Side-chain changes in a nanobody against a staphylococcal DUF3846 protein

The target was a DUF3846 domain-containing protein from Staphylococcus, or possibly one domain of it: MSYLKFDEDTLQLVEVEEHESETTLEFLYRELDCTLVNKVSCTNEIDIWVDDESLNTGNYNMIHTITNNKHPNSDTFILVGKLLFGTFNDEGDTIPLNEEQTRYVRNNITIESVSGNEYLAKMQSNNYNDGI

The starting binder was a 124-residue nanobody: QVQLVESGGGLVQAGGSLRLSCAASRRVANFGPVAWFRQAPGKEREFVAKITIIGDIKTYGDSVKGRFTISRDKGKNTVYLQMDSLKPEDTAVYYCAASSKLFATNSEDDYDYWGQGTQVTVSS

Structure prediction before any mutation:
């Protein structure tokens, strides 16, 4: 059982694990390279953890549009930076994905990424801001 | 599940000012652009202003440039429209709208979430 990390530099999903000696919160800080985390629900079972300050500090390279292909109208949203997929137990503790949940993310979650610079350039262009 | 609530509308004399607020039920950072539209009686809804949540890129309709300012409060999930030098032709219902698209345009068709609107009336 592992977490899935979407590395904004490589644009790849990789499996990552807690170290034996670290708390789950210390693990989140290490993998997301931050000191304040938050999560969004990707599905009823799967959460995405992020650096809660990245948008305010600009400490990110990439902007992601995230779609659950099984439910595209209700499950598309926008995040920045590194993404860490995990689940939770009946007590609400954050735990690694099982094998079925790992396959679900790989097969059904689309992550479309643009650089911050590309986004700014496009959003300032005539195609998006002069099209009245 | 997502709710947008406008406030701050009212009656004001020409040349006056109003500030509209749009409060969202979730963090604004999880949207594409947020925009204000307005609709006067008997007219089609028109674009007023847009702000991107990433990068704070601000766009204005030609009729409001230089008079209106869009802004946001990151901590309160709130977008504002400061309206100065108001004219009778600014009289309309003002709507807040948010997009799930990263690259939403000034077309109302790009916006998935809408408030119920707030009335602004500018008297001469």
């Amino acid at each position: 059982m592992s977490y899935l990390k979407f590395d904004e530099d490589t644009l790849q999903l990789v499996e990552v694990e807690e170290h034996e000696s670290e708390t789950t919160l210390e693990f989140l800080y290490r993998e997301l390279d931050c000191t304040l985390v938050n999560k969004v629900s990707c599905t009823n079972e799967i959460d995405i953890w992020v650096d809660d300050e990245s948008l305010n500090t600009g400490n990110y390279n990439m902007i992601h549009t995230i779609t659950n292909n099984k439910h595209p109208n209700s499950d598309t949203f926008i995040l920045v930076g590194k993404l860490l997929f995990g689940t939770f137990n009946d007590e609400g503790d954050t735990i690694p994905l099982n094998e079925e949940q790992t396959r679900y993310v790989r097969n059904n979650i689309t992550i479309e990424s643009v650089s911050g610079n590309e986004y700014l350039a496009k959003m300032q262009s005539n195609n998006y801001n002069d099209g009245i | 599940q997502v709710q947008l609530v406008e406030s701050g509308g009212g009656l004001v004399q020409a040349g006056g000012s109003l500030r509209l607020s749009c409060a969202a039920s979730r963090r604004v950072a999880n949207f594409g652009p947020v925009a204000w539209f307005r609709q006067a009686p008997g007219k089609e809804r028109e674009f007023v202003a847009k702000i991107t949540i990433i990068g704070d890129i601000k766009t204005y309709g030609d009729s409001v440039k230089g008079r209106f300012t869009i802004s946001r409060d990151k901590g309160k999930n709130t977008v504002y429209l400061q309206m100065d030098s108001l004219k009778p032709e600014d009289t309309a219902v003002y709507y807040c709208a948010a997009s799930s698209k990263l690259f939403a345009t000034n077309s109302e068709d790009d916006y998935d979430y809408w408030g119920q609107g707030t009335q602004v009336t500018v008297s001469s």

In the starting model, the site combined hydrophobic strand residues of the target (I63, I78, V80 and V114) with a helix bearing Y119, K122 and M123. The binder's CDR2 and CDR3 loops covered this surface, while its CDR1 formed a salt bridge with target D52. All structures and binding effects described here were computed, and none was measured in a laboratory. Numbering is sequential along each chain and follows no antibody scheme. Changes and "positions" always refer to the binder, and residues such as Y119 belong to the target unless marked otherwise.

1. In the presence of S to Y at position 100, L to G at position 102 and F to L at position 103, all in CDR3, predicted binding was greatly diminished. Glycine kept the backbone hydrogen bond to Y119 but gave up leucine's packing against I63, I78 and Y119, and position 103 no longer reached V114. Tyrosine's fuller contact with T76 probably could not repay this loss of buried hydrophobic surface. The starting design remained the running best.

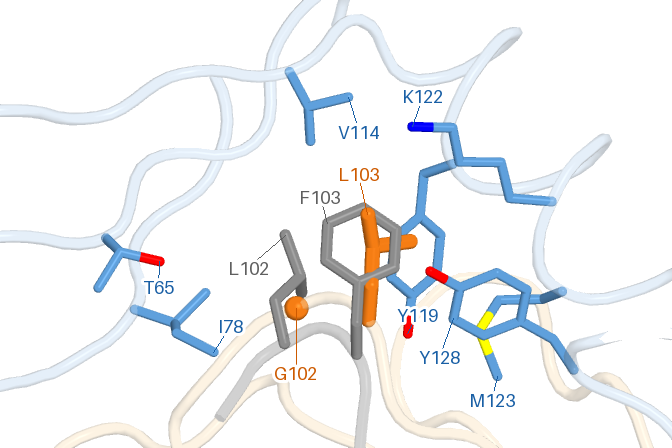
The changes L to G at position 102 and F to L at position 103 are shown near target I78, V114 and Y119, with old side chains gray, new ones orange and target residues blue. These views use one predicted model apiece and draw its polar contacts as dashes; the discussion ignores those that don't recur across predictions.

2. With N to K at position 30 and F to Y at position 31 in CDR1, and A to T at position 104 in CDR3, the modelled grip on the target loosened sharply. All three positions had only grazed the target. Lysine now hydrogen-bonded to the T76 backbone, tyrosine lay against L55, I78 and L79, and threonine made a backbone hydrogen bond with N126. These gains did not explain the result, and the mutant was discarded.

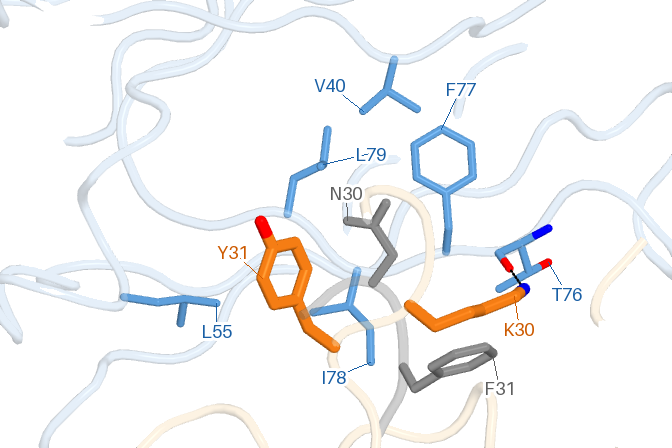
The changes N to K at position 30 and F to Y at position 31 are shown with target L55, T76, I78 and L79.

3. For the mutant with T to P at position 52 in CDR2, L to N at position 102 and F to Y at position 103, the predicted grip was far looser than before. It could not be placed reliably on the target. Proline may have distorted a loop that had touched Y119 and M123, and polar asparagine was probably ill suited to the space beside I63 and I78. None of the changes was kept.

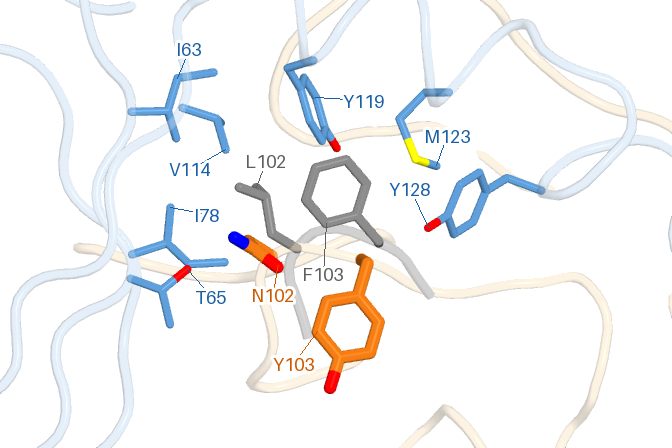
The changes L to N at position 102 and F to Y at position 103 are shown near target I63, I78 and Y119, with the mutant overlaid on the earlier design's pose.

4. The computed effect on binding of N to L at position 30, T to F at position 52 and S to N at position 100 was positive. Phenylalanine traded contact with Y119 for Y128 while keeping M123, whose flexible side chain suits an aromatic partner. Asparagine rested on T76 and hydrogen-bonded to its backbone, where serine had hardly reached. Leucine found no consistent partner. Elsewhere, binder V28 met V40, and a backbone hydrogen bond with Y119 appeared at position 54 as the one at position 102 disappeared. Credit could not be divided among the changes, and all three entered the new running best.

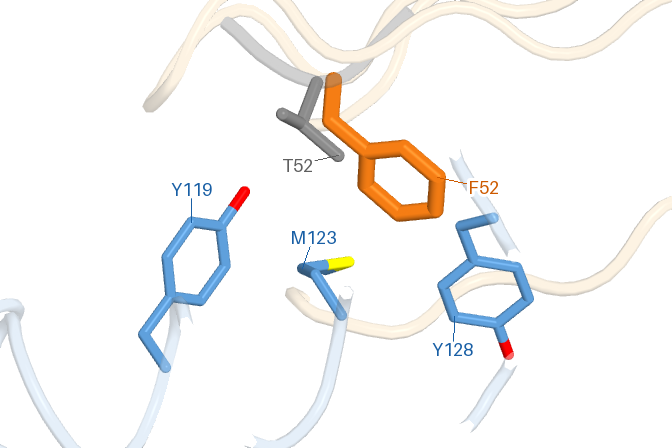
The change T to F at position 52 is shown with target Y119, M123 and Y128.

5. The next mutant carried F to V at position 31, L to I at position 102 and F to P at position 103; predicted binding was greatly diminished. No dependable binding geometry emerged. In the running best, the phenylalanine at position 31 lay against L55, I78 and L79, and that at position 103 against Y119, K122 and M123. Removing both rings while constraining CDR3 with proline plausibly cost too much, and the mutant was set aside.

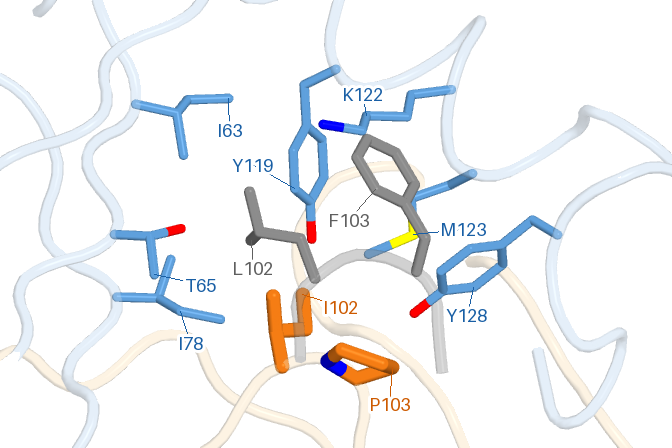
The changes L to I at position 102 and F to P at position 103 are shown with target I63, I78, Y119 and M123.

6. Once R to G at position 27, V to I at position 28 and P to A at position 33 were made in CDR1, the modelled interaction was strengthened. Glycine surrendered arginine's salt bridge and backbone hydrogen bond with D52, and position 33 remained without a regular contact. The longer isoleucine reached N38 and K39 as well as V40, while binder R26 settled against F77 and hydrogen-bonded to the T76 backbone. A more flexible loop may have fitted these strands better. This mutant became the running best.

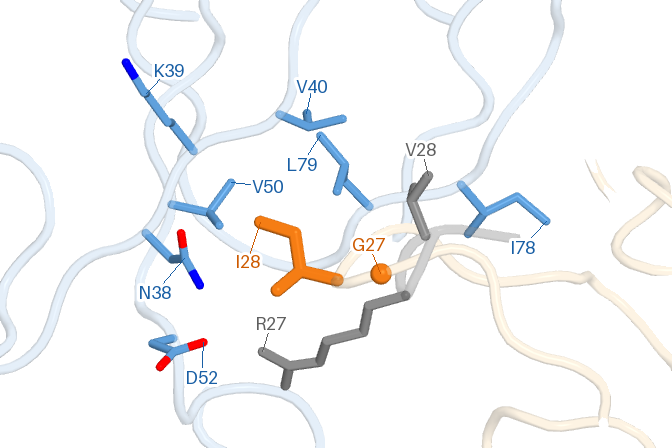
The changes V to I at position 28 and R to G at position 27 are shown with target N38, K39, V40 and D52.

7. In the presence of F to D at position 31, F to I at position 52 and N to D at position 100, predicted binding fell steeply. Isoleucine kept M123 and added Y119, position 100 stayed on T76, and position 31 still only brushed I78. Binder R26 left F77, but the contacts otherwise explained little. The two new carboxylates may have been unfavorable near an acidic target, or the ring at position 31 may have supported its own loop. The running best was unchanged.

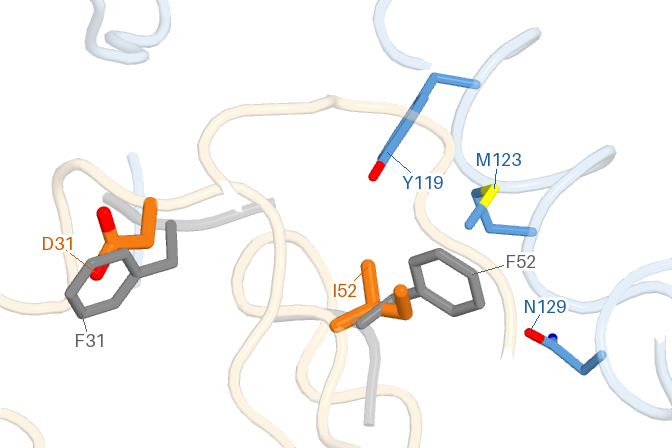
The changes F to I at position 52 and F to D at position 31 are shown with target Y119, M123 and N129.

8. With R to L at position 26, G to E at position 32 and K to E at position 50 in CDR2, the computed grip loosened. Leucine lost arginine's hold on T76 and F77, and binder I28 slipped from N38 and K39. Glutamate at position 32 gained packing and a hydrogen bond with Y119, while position 50 remained marginal to Y128. Weaker CDR1 anchoring and added negative charge were both plausible causes, and the mutant was dropped.

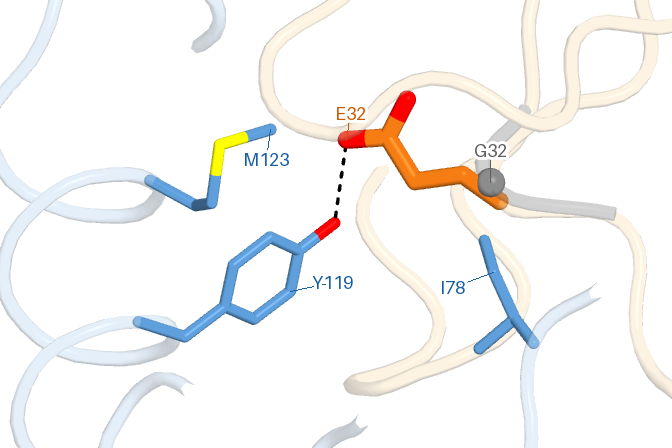
The change G to E at position 32 is shown with target I78, Y119 and M123.

9. The mutant with K to L at position 50, I to Y at position 54 in CDR2 and F to H at position 103 had a looser predicted grip than before. Tyrosine kept I63 and reached L55, I78 and V80, but left Y119. The smaller, more polar histidine lost M123 and Y128, and leucine picked up I132. The binder shifted, pulling its I28 away from N38, K39 and V40, perhaps to accommodate the tyrosine. These changes were not carried forward.

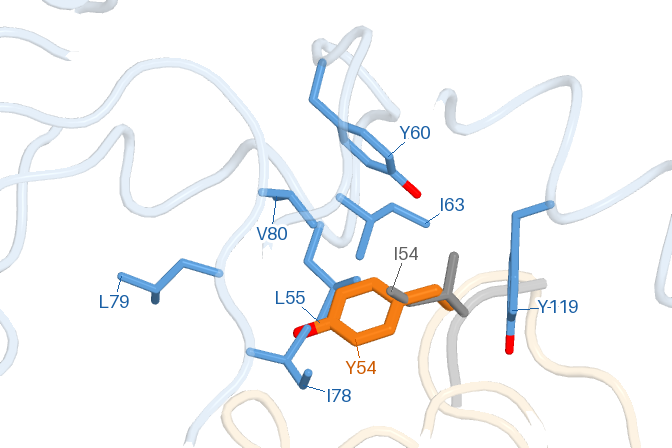
The change I to Y at position 54 is shown with target L55, I63, I78, V80 and Y119.

10. The modelled effect of A to L at position 29, F to W at position 31 and L to F at position 102 was strongly negative. Leucine lost alanine's contact with F77, tryptophan merely skimmed I78, and binder R26 exchanged its T76 hydrogen bond for a salt bridge with D75. Phenylalanine retained the contacts of position 102 and added H64 and V114. Three larger side chains may have crowded the interface despite this wider reach, and the running best stood.

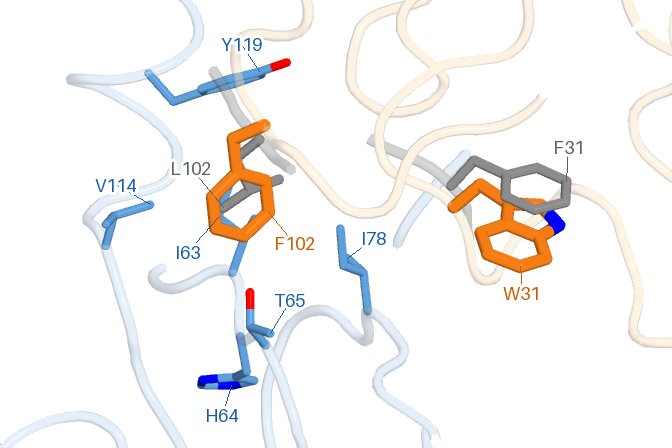
The changes L to F at position 102 and F to W at position 31 are shown with target I63, H64, I78, V114 and Y119.

11. The next mutant carried A to S at position 29, N to E at position 100 and K to N at position 101; predicted binding was diminished. Positions 29 and 100 still met F77 and T76, and position 101 engaged nothing consistently. However, binder R26 lost F77, binder I28 lost V40 and binder F103 lost Y128. A further shift toward negative charge may have contributed, though the link to these losses was unclear. The mutant was not retained.

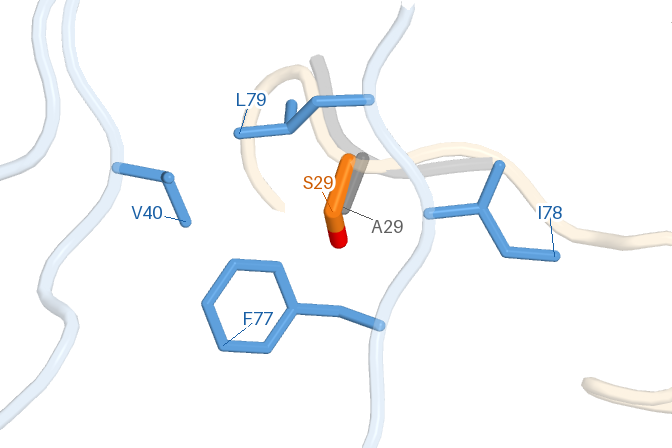
The change A to S at position 29 is shown with target V40, F77, I78 and L79.

12. Once R to F at position 26, I to W at position 54 and L to I at position 102 were made, the computed interaction was severely undermined. Phenylalanine reproduced neither of arginine's contacts. Tryptophan moved from I63 and Y119 to L55, I78 and V80, and binder I28 lost all three of its partners. Position 102 kept its contacts, so displacement of CDR1 seemed the likelier cause, although isoleucine's different branching could also have mattered. The mutant was discarded.

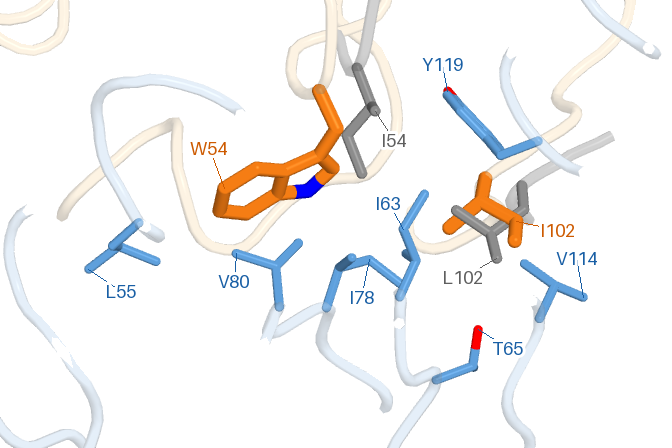
The changes I to W at position 54 and L to I at position 102 are shown with target L55, I63, I78, V80 and Y119.

13. In the presence of I to E at position 28, G to L at position 32 and N to F at position 100, predicted binding was greatly diminished. The model settled on no trustworthy arrangement. Glutamate would have put a charge against hydrophobic V40, close to D52, and the other changes added bulk near I78, Y119 and T76. Any of these could have been responsible, and none was kept.

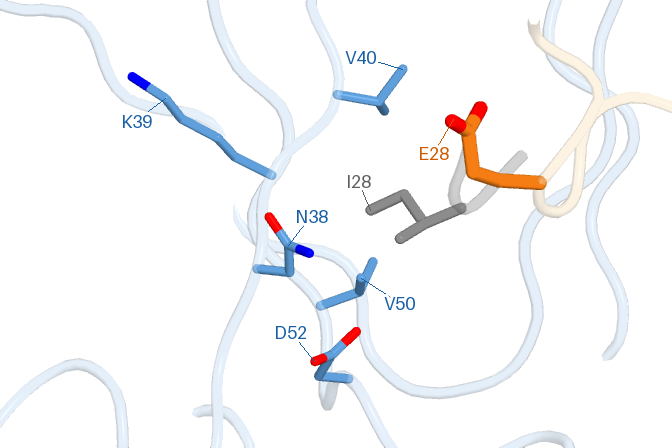
The change I to E at position 28 is shown near target N38, K39, V40 and D52, with the mutant overlaid on the earlier design's pose.

14. With F to I at position 52, N to H at position 100 and F to Y at position 103, the modelled grip neither tightened nor loosened appreciably. Isoleucine touched Y119 as well as M123, histidine stayed on T76, and tyrosine preserved the contacts with Y119, K122, M123 and Y128. This tolerance suggested that mutants 3 and 7, which each shared one of these changes, had suffered mainly from their others. The running best was retained.

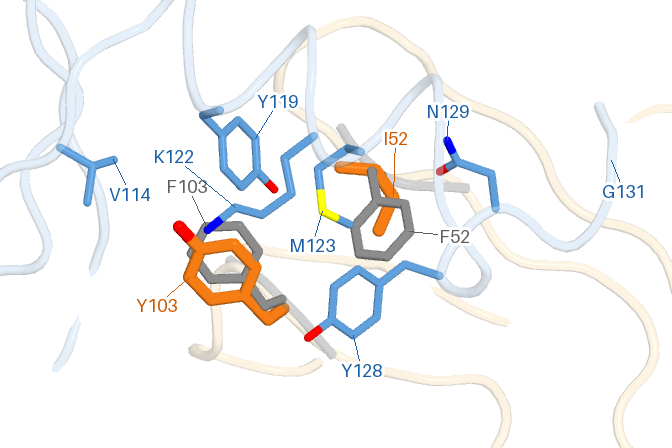
The changes F to Y at position 103 and F to I at position 52 are shown with target Y119, K122, M123 and Y128.

15. For the mutant with I to G at position 28, I to S at position 54 and T to I at position 105, the predicted grip was looser than before. Glycine gave up the packing against N38, K39 and V40, serine gave up that against I63 and Y119, and position 105 remained peripheral. The binder shifted toward Y60, and position 102 lost its backbone hydrogen bond to Y119. Removing two hydrophobic anchors was the probable cause, and the mutant was set aside.

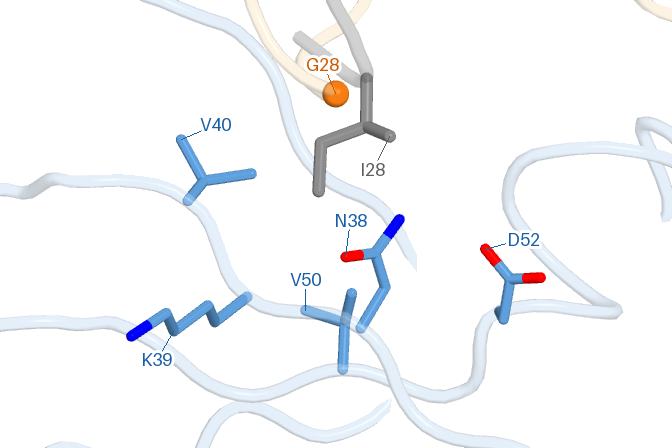
The change I to G at position 28 is shown with target N38, K39, V40 and D52.

16. The computed effect of R to Q at position 26, I to W at position 54 and F to V at position 103 was negative. Glutamine held neither T76 nor F77, and valine kept M123 and Y128 but fell short of Y119 and K122. Tryptophan spread over S54, L55, Y60, I78 and V80 while leaving I63 and Y119. As with each earlier aromatic residue at position 54, binder I28 detached, suggesting that bulk there displaced CDR1. The mutant was not adopted.

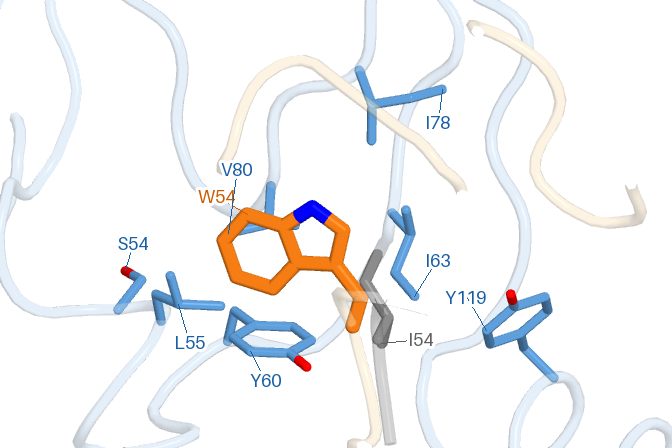
The change I to W at position 54 is shown with target L55, Y60, I63, I78, V80 and Y119.

The best design overall was mutant 6, which included the changes of mutant 4 and was predicted to bind better than the start, with a confidently modelled interface: QVQLVESGGGLVQAGGSLRLSCAASRGIALFGAVAWFRQAPGKEREFVAKIFIIGDIKTYGDSVKGRFTISRDKGKNTVYLQMDSLKPEDTAVYYCAASNKLFATNSEDDYDYWGQGTQVTVSS

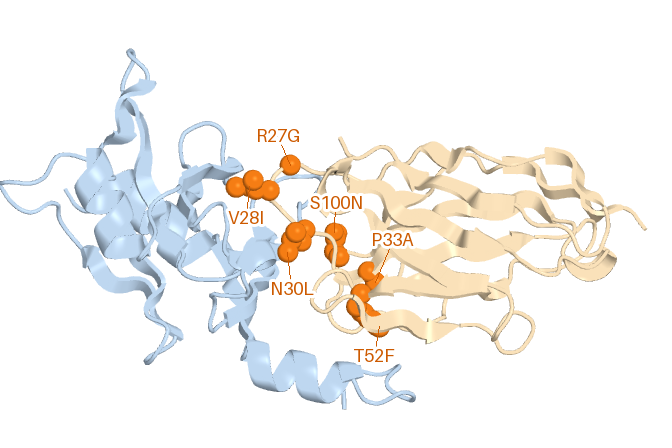
The whole final complex is shown with the target pale blue, the binder pale orange and the side chains that differ from the start as orange spheres.

Because the changes came in groups, preferences at single positions remained inferences. The predictions favored a hydrophobic core, with leucine at position 102 against I63, I78 and Y119, isoleucine at position 54 against I63 and Y119, and phenylalanine or tyrosine at position 103 across Y119, K122, M123 and Y128. Beside this core, phenylalanine or isoleucine suited position 52 on M123, and asparagine or histidine suited position 100 on T76. In CDR1 they favored arginine at position 26 for T76 and F77, isoleucine at position 28 for N38, K39 and V40, and alanine at position 29 for F77. Leucine at position 30 lay against L55 and I78 in the final model, with a hydrogen bond between its backbone and that of I78, whereas the original salt bridge to D52 appeared dispensable.

The predictions disfavored new acidic residues, proline at position 52 or 103, and either aromatic bulk or a small polar residue at position 54. Every mutant that replaced the phenylalanine at position 31 or the leucine at position 102 was predicted to bind far worse. New contacts generally brought no predicted benefit when they came at the expense of the core or of the hold of CDR1 on the target's strands.